Substitutions in a minibinder for a Schleiferiaceae periplasmic binding fold protein

Our target is a type 1 periplasmic binding fold superfamily protein from Schleiferiaceae, possibly just one domain of it.

Target sequence: MSYSAKLLLAISLTILLSNACKKEKPEVPKENELITTLEFLLKNSENPADSVVLRFFDLDGMGGIPPQVSQVGEIKANQAYRGSLNLWDETQTPPGNVNVEILATAKDHQFFYIPEEIEAQFIYKDFDPNGKPLGLLVDVITGNPSSGSLRIVLRHYPDKNAPDVAQGNIENAGGSTDIEAVFPIEIKP

Starting minibinder: MKVEDAILAFFDLLGRIPTVEEIEDYLDENEGKIEDKDGNIVTVDDFMLEELKELAEQYEKMKERLQ

Computed backbone of the complex, before any changes:
């Protein structure tokens, strides 16, 4: 069946319901997508088979069950990695991938990558239609061996025009937090 | 209510985000319109078309990195 036939049928169904166009109910934003799982995949730029997967899983969010964190592979010093996030709602069967919804609303979302006591730089590689960062994709440049943590935060409705926010600083971002994942990190020789 | 409606409608239709060429071909064939899963018509003007193409390009980059 062609898309043209389906389009024409839909047009004839929806015209001229002026009261429906005004919607009686307030436009309640869908609650934020439920995100139980954040996976951060790192592939070494010189050797993609050298990969690392960081995984954060938190079914209850703030509900008192501690999140589960795991890592496969090793993050090495003085390397360049191509990083990517994969977000899931694992309360569904099959699990719902949330990446498309985040991409579709890219103007309203930004990821922040916050290293603590580790030598790593994060460079945004994907952007919203206004040219501001999104952060599903980042390049990661590691420095000397070090040990600490990485916090990855997704903000909903950040002010991307506020000072330093487009450069990855969360301080002036505002908005609300959709997910916050904390990974212990060791950057190995 | 703008470009996100269009990109989600394409995703609902195809199970993936289309390429830039597929977006152009579909909208040329359908008078700049796409129907979402609820039967609503999204009309894509020139500004929204540019945004939609940029999001499709980002989707392809995301897929490449995720495997």
């Amino acid at each position: 069946m062609s898309y043209s036939a389906k389009l024409l049928l839909a047009i004839s169904l929806t015209i001229l319901l002026s009261n429906a166009c005004k919607k009686e109910k307030p436009e309640v934003p869908k609650e934020n997508e439920l995100i139980t799982t954040l996976e951060f995949l790192l592939k070494n730029s010189e050797n993609p088979a050298d990969s690392v997967v960081l995984r954060f899983f938190d079914l209850d969010g703030m509900g008192g069950i501690p999140p589960q964190v795991s890592q496969v592979g090793e993050i090495k010093a003085n390397q360049a990695y191509r990083g990517s996030l994969n977000l899931w709602d694992e309360t569904q069967t099959p699990p719902g991938n949330v990446n498309v919804e985040i991409l579709a609303t890219a103007k309203d979302h930004q990821f922040f990558y916050i290293p603590e006591e580790i030598e790593a730089q994060f460079i945004y590689k994907d952007f919203d239609p206004n040219g501001k960062p999104l952060g599903l994709l980042v390049d990661v440049i590691t420095g000397n061996p070090s040990s600490g943590s990485l916090r990855i935060v997704l903000r909903h409705y950040p002010d991307k025009n506020a000072p330093d926010v487009a450069q990855g600083n969360i301080e002036n971002a505002g908005g609300s937090t959709d997910i916050e994942a904390v990974f212990p990190i060791e950057i190995k020789p | 209510m703008k470009v996100e409606d269009a990109i989600l409608a394409f995703f609902d239709l195809l199970g993936r985000i289309p390429t830039v060429e597929e977006i152009e071909d579909y909208l040329d064939e359908n008078e700049g319109k796409i129907e979402d899963k609820d039967g609503n018509i999204v009309t894509v003007d020139d500004f929204m078309l540019e945004e939609l193409k940029e999001l499709a390009e980002q989707y392809e980059k995301m897929k490449e990195r995720l495997q």

Every structure and binding effect here is predicted by computation, and none is measured in a laboratory.

We begin with binder substitutions Ile17→Val and Met62→Ile. Ile17, in a loop, rests on target Val100, and Met62, in helix 3, meets target Asn99. What the pair produces, in the prediction, is far weaker binding. The model finds no reliable placement, so we cannot say which change matters.

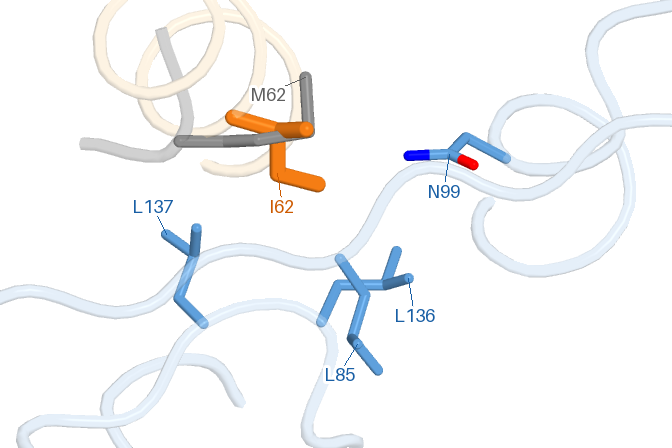
Met62→Ile near target Leu85, Asn99, Leu136 and Ile62's other neighbour Leu137, with the old side chain gray, the new one orange and target residues blue. Here and below, any dashes link polar atoms that lie close in one sampled model; the text goes by what most predictions agree on, which may be fewer bonds.

Next come Glu35→Leu and Gly39→Ala, in the binder's two strands, where neither residue steadily touches the target. The model suggests that they leave affinity far lower than before. No dependable complex emerges, and the original contacts offer no explanation.

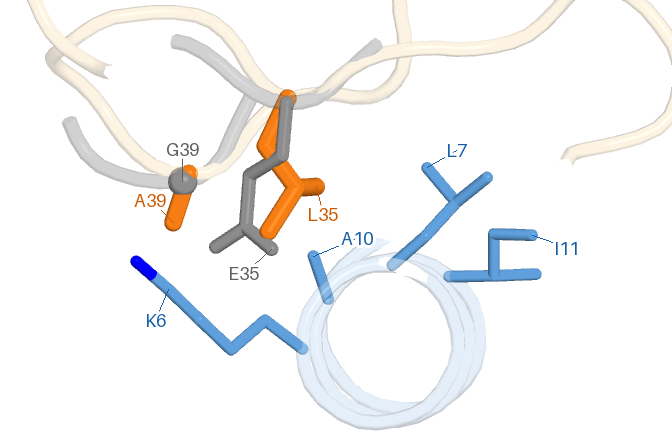
Glu35→Leu and Gly39→Ala, laid onto the earlier pose, with target Lys6, Leu7, Ala10 and Ile11.

Now we pair Glu35→Leu with Leu13→Tyr in helix 1, another position without a lasting target contact. This mutant is likely, relative to the starting design, very detrimental to binding. Its placement is again uncertain. Leu35 is common to both mutants but is never tested alone.

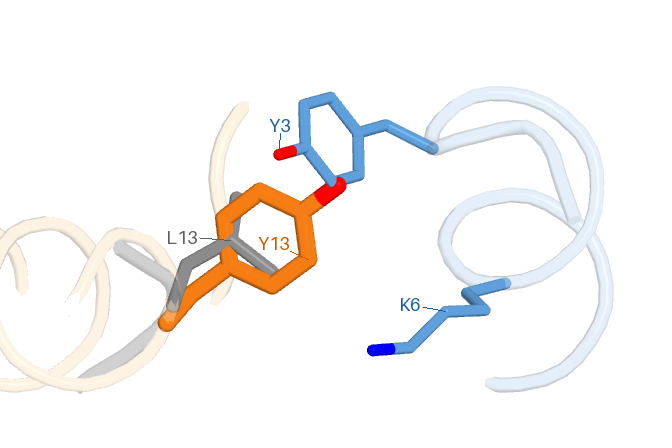
Leu13→Tyr, laid onto the earlier pose, with target Tyr3 and Lys6.

Consider Leu13→Lys, Ile17→Val and Lys33→Glu, the third in strand 1. Only Ile17 has a steady target partner, Val100. Predicted affinity is sharply lowered. The altered charges might disturb the binder itself, but without a trustworthy complex that is a guess.

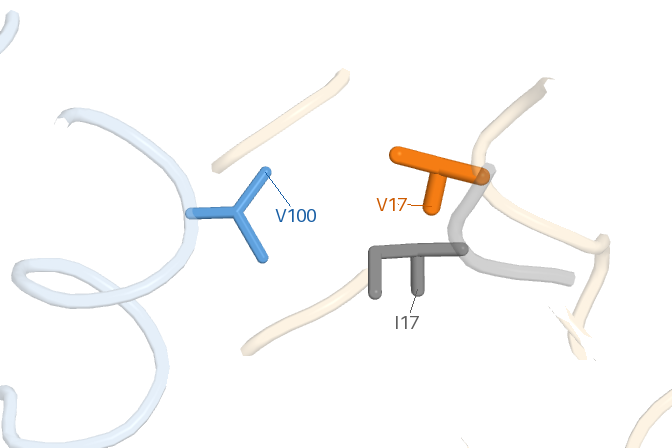
Ile17→Val, laid onto the earlier pose, with target Val100.

Take Leu8→Ile, Glu51→Arg and Tyr59→Phe. Leu8 touches target Ala104, Glu51 forms a salt bridge with target Lys107 and meets Pro129, and Tyr59 lies against target Val100 and Leu103. What these produce is much weaker computed binding. The binder finds no convincing position. Arginine could repel Lys107, though any of the three might be responsible.

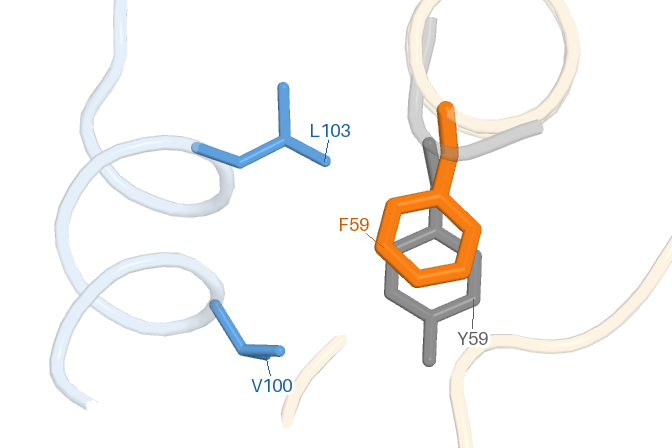
Tyr59→Phe, laid onto the earlier pose, with target Val100 and Leu103.

Near the end of helix 3 we try Glu64→Asp and Arg65→Tyr. Glu64 grazes target Lys43 and Arg82. Arg65 lies against target Arg82, Ser84, Lys125 and Leu137, hydrogen-bonds to the backbone of Gly83 and Val138, and forms a salt bridge with Asp139. The model suggests that affinity ends up lower.

The binder shifts, and Asp64 has no steady partner. Tyr65 keeps much of the packing and hydrogen-bonds to target Asp139 and, through backbone, to Arg82. Binder Glu51 and Leu55 lose target Pro129, however, and Tyr59 loses Val100. Those losses may outweigh new contacts made by binder Leu8 and Met62.

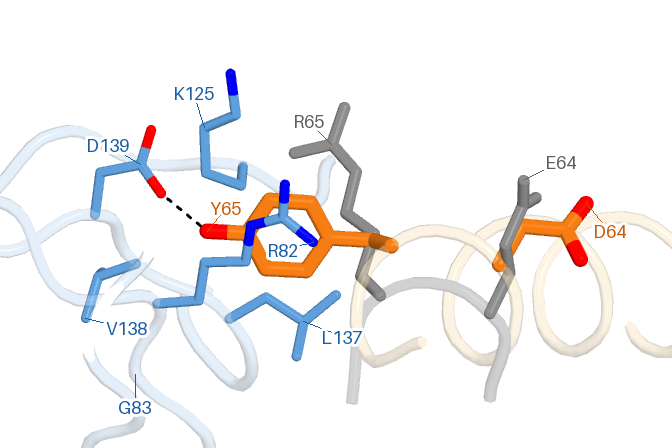
Arg65→Tyr and Glu64→Asp, with the old binder laid onto the new pose, near target Arg82, Gly83, Lys125, Leu137, Val138 and Asp139.

Leu13→Ile and Ile41→Thr change helix 1 and strand 2, at positions with no consistent target contact. The pair is predicted to be strongly detrimental to binding. No credible complex appears, and the contacts do not tell us why.

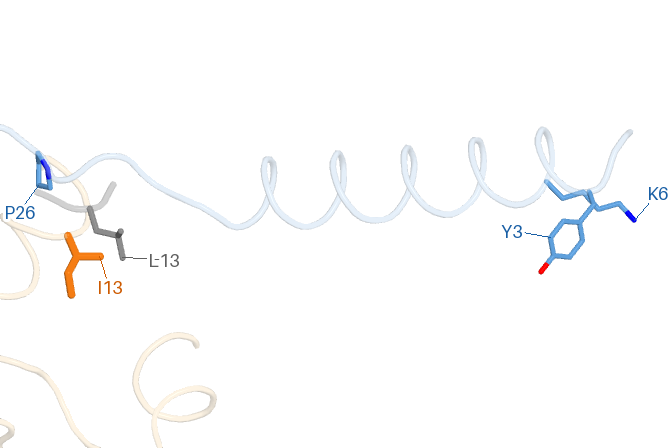
Leu13→Ile with target Tyr3, Lys6 and Pro26.

Consider Phe11→Ile and Leu66→Asn. Phe11 in helix 1 leans on target Val100, and Leu66 in helix 3 on target Ser84 and Asn86. Modelled affinity is greatly lowered. The placement is unreliable, perhaps because two contact residues shrink at once. We still hold the starting design.

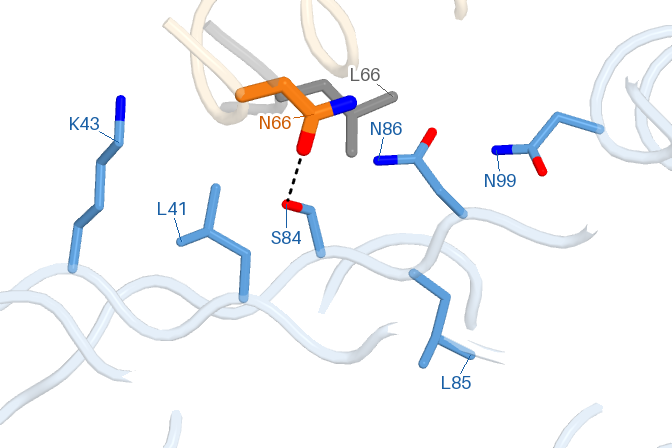
Leu66→Asn with target Leu41, Lys43, Ser84, Leu85, Asn86 and Asn99.

Along helix 3 we now make Glu54→Phe, Leu55→Ile and Met62→Ile. Glu54 only brushes target Pro129, Leu55 sits on target Leu103 and Pro129, and Met62 meets target Asn99. What this trio produces is tighter predicted binding, and it becomes the best design so far.

Phe54 spreads across target Phe127, Asp128 and Pro129, Ile55 keeps leucine's partners, and Ile62 reaches target Leu103, Leu136 and Leu137. Binder Gln58 gains a hydrogen bond to the backbone of target Phe127, while Tyr59 loses Val100. Burying more nonpolar surface plausibly explains the gain. Notice that Met62→Ile also appeared in our first mutant, so its company matters.

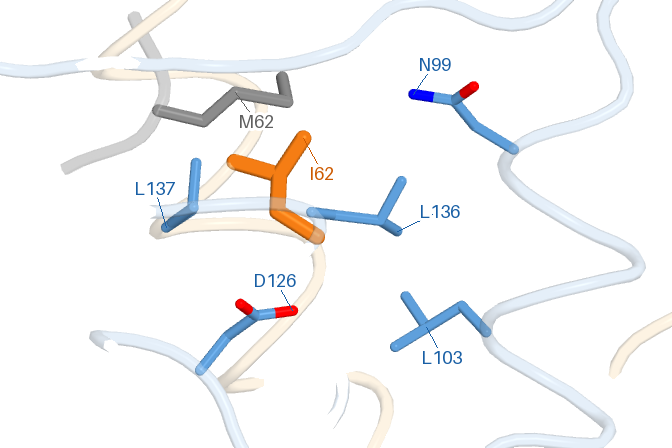
Met62→Ile with target Asn99, Leu103, Asp126, Leu136 and Leu137.

To that design we add Arg65→Trp and Leu66→Gln. Arg65 still bridges to target Asp139, bonds to backbone and sits beside the like-charged Arg82, and Leu66 touches target Ser84 and Asn86. The model suggests that the pair leaves affinity higher than before, so we keep both.

The binder shifts. Trp65 lies against target Arg82, Gly83, Lys125, Leu137 and Val138, while Gln66 hydrogen-bonds to target Ser84 and Asn86 and touches Leu41. The salt bridges from binder positions 51 and 65 disappear, but Phe54 gains target Ala106 and Ile55 gains Ala104. A broad, uncharged ring may suit the long arginine and lysine side chains, and an amide their polar neighbours. Since the tyrosine mutant fared worse, a ring at 65 is no guarantee.

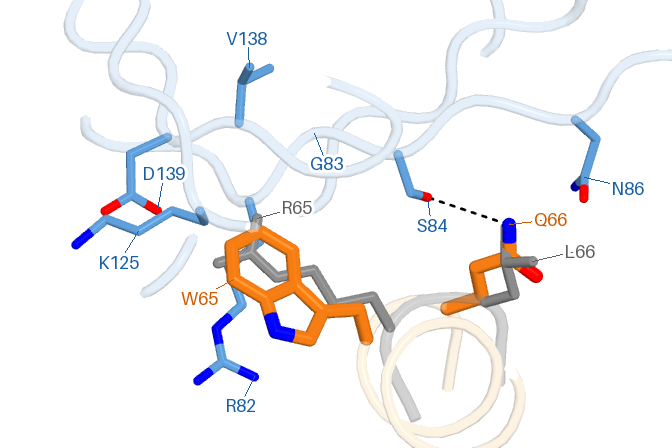
Arg65→Trp and Leu66→Gln with target Arg82, Gly83, Ser84, Asn86, Lys125, Val138 and Asp139.

Next are Phe54→Arg and Ile62→Phe. Phe54 covers target Ala106, Asp128 and Pro129, and Ile62 touches target Leu103, Leu136 and Leu137. Relative to the best design so far, they are likely detrimental to binding.

Arg54 keeps Pro129 and bonds to the backbone of target Leu103. Phe62 trades Leu103 for target Ser84, Leu85 and Asn86, and as the binder moves, its Leu8 and Tyr59 lose contacts. The missing ring at 54 or the extra bulk at 62 could be the cost.

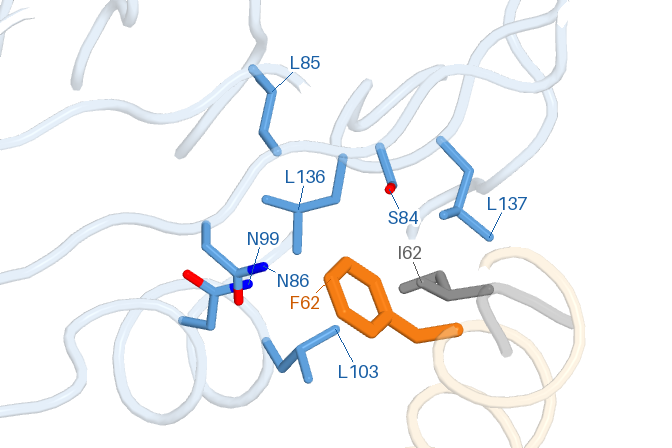
Ile62→Phe with target Ser84, Leu85, Asn86, Asn99, Leu103, Leu136 and Leu137.

Consider Phe11→Met, Arg16→Lys and Ile34→Val. Phe11 now only skims target Val100, and the other two, in a loop and strand 1, have no steady target partner. Predicted affinity is neither appreciably raised nor lowered, so we do not adopt them.

Met11 and binder Ile7 settle against target Val100, while Lys16 and Val34 stay unengaged. In the shifted complex, binder Leu8 loses target Val100, Glu101 and Ala104, so gains and losses may cancel.

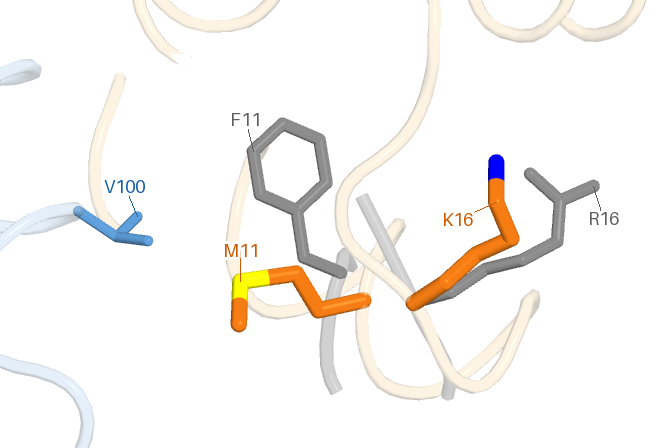
Phe11→Met and Arg16→Lys, with the old binder laid onto the new pose, near target Val100.

Now take Glu4→Phe, Phe54→Met and Ile55→Arg. Glu4 in helix 1 touches target Ala104, Phe54 covers target Ala106, Asp128 and Pro129, and Ile55 rests on target Leu103 and Ala104. What they produce in the model is far weaker binding.

Phe4 adds target Glu101 and Thr105, and Arg55 bonds to the backbone of target Leu103 and Ala104, but Met54 retains only Pro129. The binder shifts and its Leu8 loses its contacts. Reduced coverage at 54, or a charge on the nonpolar patch at 55, may be to blame.

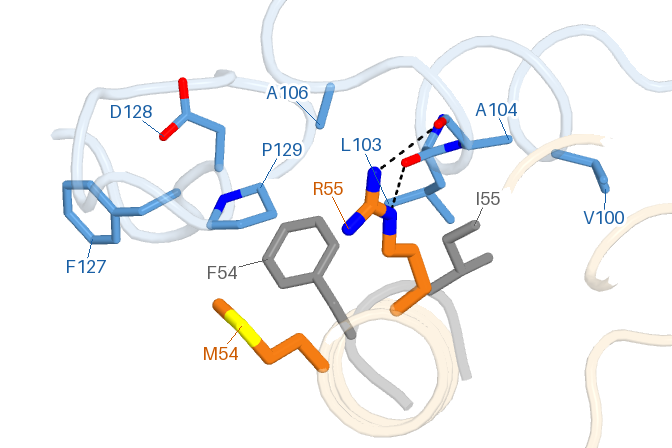
Ile55→Arg and Phe54→Met with target Val100, Leu103, Ala104, Ala106, Phe127, Asp128 and Pro129.

We turn to Glu4→Gln, Ile17→Val and Ile55→Met, whose old residues touch target Ala104, Val100, and Leu103 with Ala104, respectively. The model suggests that these leave affinity much lower.

Gln4 adds target Thr105, and Val17 keeps Val100. Met55 leaves Ala104 for target Ala106 and Pro129, while binder Phe54 loses Ala106 as the complex rearranges. The longer methionine may be intruding on its neighbour's space.

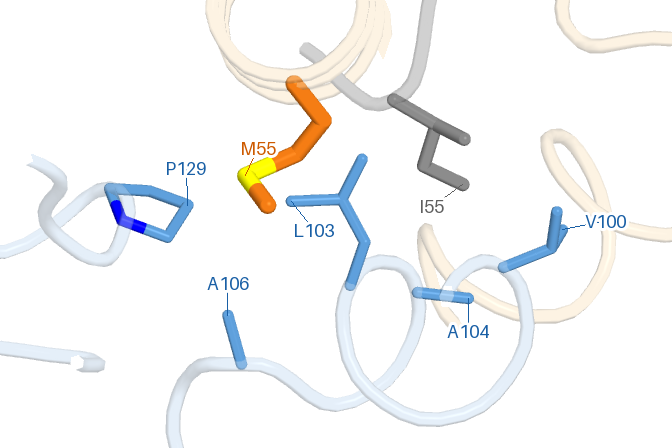
Ile55→Met with target Val100, Leu103, Ala104, Ala106 and Pro129.

Next come Glu4→Asp, Leu8→Tyr and Glu51→Tyr. Glu4 meets target Ala104, Leu8 touches target Val100, Glu101 and Ala104, and Glu51 grazes target Lys107 and Pro129. The combination is expected to be highly detrimental to binding. No reliable complex results, so crowding by Tyr8 is only a possibility.

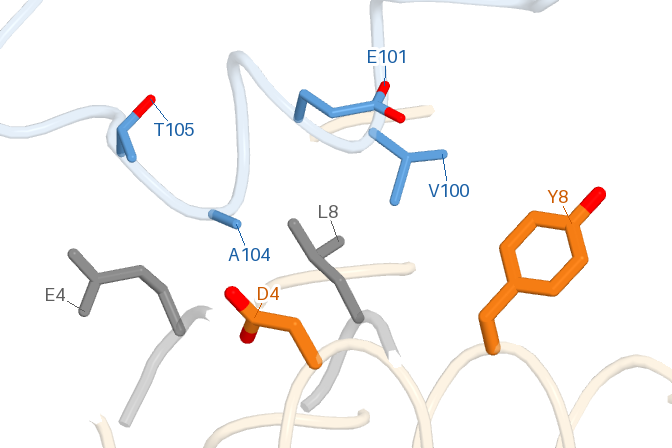
Leu8→Tyr and Glu4→Asp, laid onto the earlier pose, with target Val100, Glu101, Ala104 and Thr105.

Consider Ile55→Met with Lys61→Asp. Ile55 sits on target Leu103 and Ala104, while Lys61 hydrogen-bonds to the backbone of target Lys125 and lies along Leu137. Computed affinity is steeply lowered.

Asp61 loses the hydrogen bond and hardly reaches Leu137, probably being too short and unable to donate as lysine does. Met55 trades Ala104 for Pro129, and binder Phe54 again loses target Ala106. As in the other Met55 mutant and the Arg55 mutant, the binder shifts and its Glu51 regains the salt bridge to target Lys107, which evidently cannot compensate.

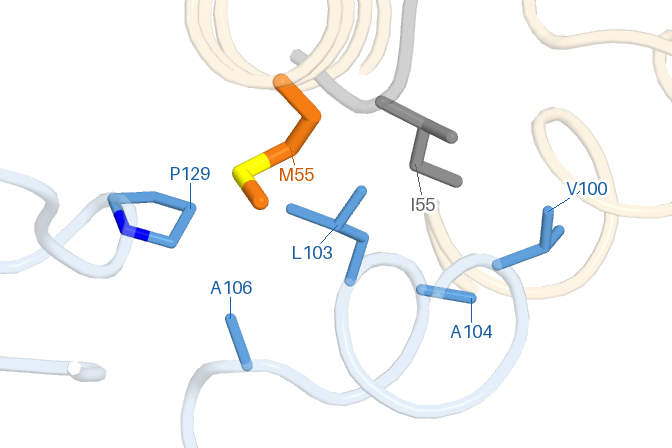
Ile55→Met with target Val100, Leu103, Ala104, Ala106 and Pro129.

Now we combine Phe11→Met and Ile17→Val. Phe11 skims target Val100, and Ile17 rests against it. What the pair produces is tighter modelled binding, making this the best design so far.

Met11 and binder Ile7 engage Val100, Val17 draws back, and binder Leu8 loses its three target contacts. Flexible methionine may fit better beside the smaller valine. Neither substitution improved matters in its earlier combinations, and the similar contacts in the earlier Met11 mutant leave the gain partly unexplained.

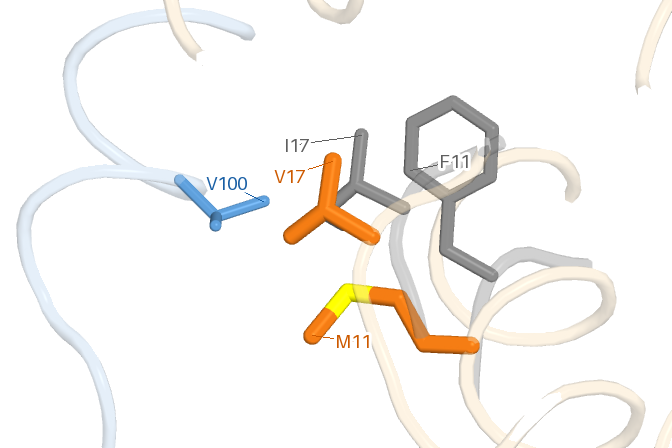
Phe11→Met and Ile17→Val with target Val100.

Ile55→Leu and Ile62→Met restore two starting residues. Ile55 touches target Leu103 and Ala104, and Ile62 target Leu136 and Leu137. The model suggests that the reversal leaves affinity lower than before.

Leu55 keeps the same partners, Met62 swaps Leu136 for target Asn99, and binder Phe54 loses target Ala106. We can infer that at least one isoleucine contributes, perhaps through its compact, branched shape.

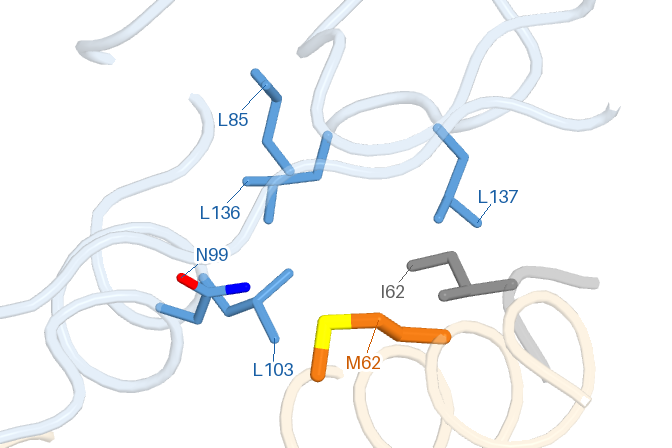
Ile62→Met with target Leu85, Asn99, Leu103, Leu136 and Leu137.

The overall best therefore carries Phe11→Met, Ile17→Val, Glu54→Phe, Leu55→Ile, Met62→Ile, Arg65→Trp and Leu66→Gln. It is predicted to bind far better than the start, with a confidently modelled interface.

Final minibinder: MKVEDAILAFMDLLGRVPTVEEIEDYLDENEGKIEDKDGNIVTVDDFMLEELKFIAEQYEKIKEWQQ

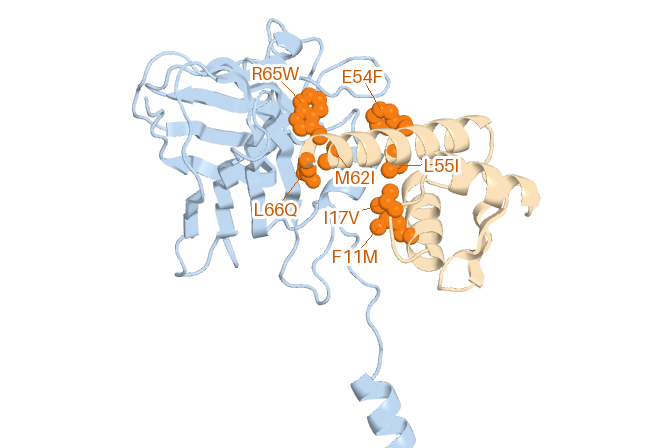
The whole final complex, target pale blue and binder pale orange, with side chains that differ from the start as orange spheres.

So what does this target want? Substitutions always came in groups, so our assignments are inferences. The predictions favor a binder whose helix 3 carries most of the interface, with an aromatic ring at 54 over target Ala106, Asp128 and Pro129, isoleucine at 55 on Leu103 and Ala104, and isoleucine at 62 on Leu136 and Leu137. They favor tryptophan at 65 against target Arg82, Lys125 and Leu137, and glutamine at 66 bonding to Ser84 and Asn86. Binder Tyr59, bonding to target Asn97, and Lys61, reaching the backbone of target Lys125, are worth retaining. On helix 1, binder Val3 and Glu4 meet target Ala104, while nonpolar Ile7 and Met11 cover Val100, with valine nearby at 17.

The predictions discourage methionine or arginine at binder positions 54 and 55, a short acid at 61, and possibly a bulky ring at 62. They also advise caution at 13, 35, 39 and 41, despite the lack of steady target contacts there. Overall, they favor well-fitted nonpolar packing, edged with hydrogen bonds, over preserving the original salt bridges.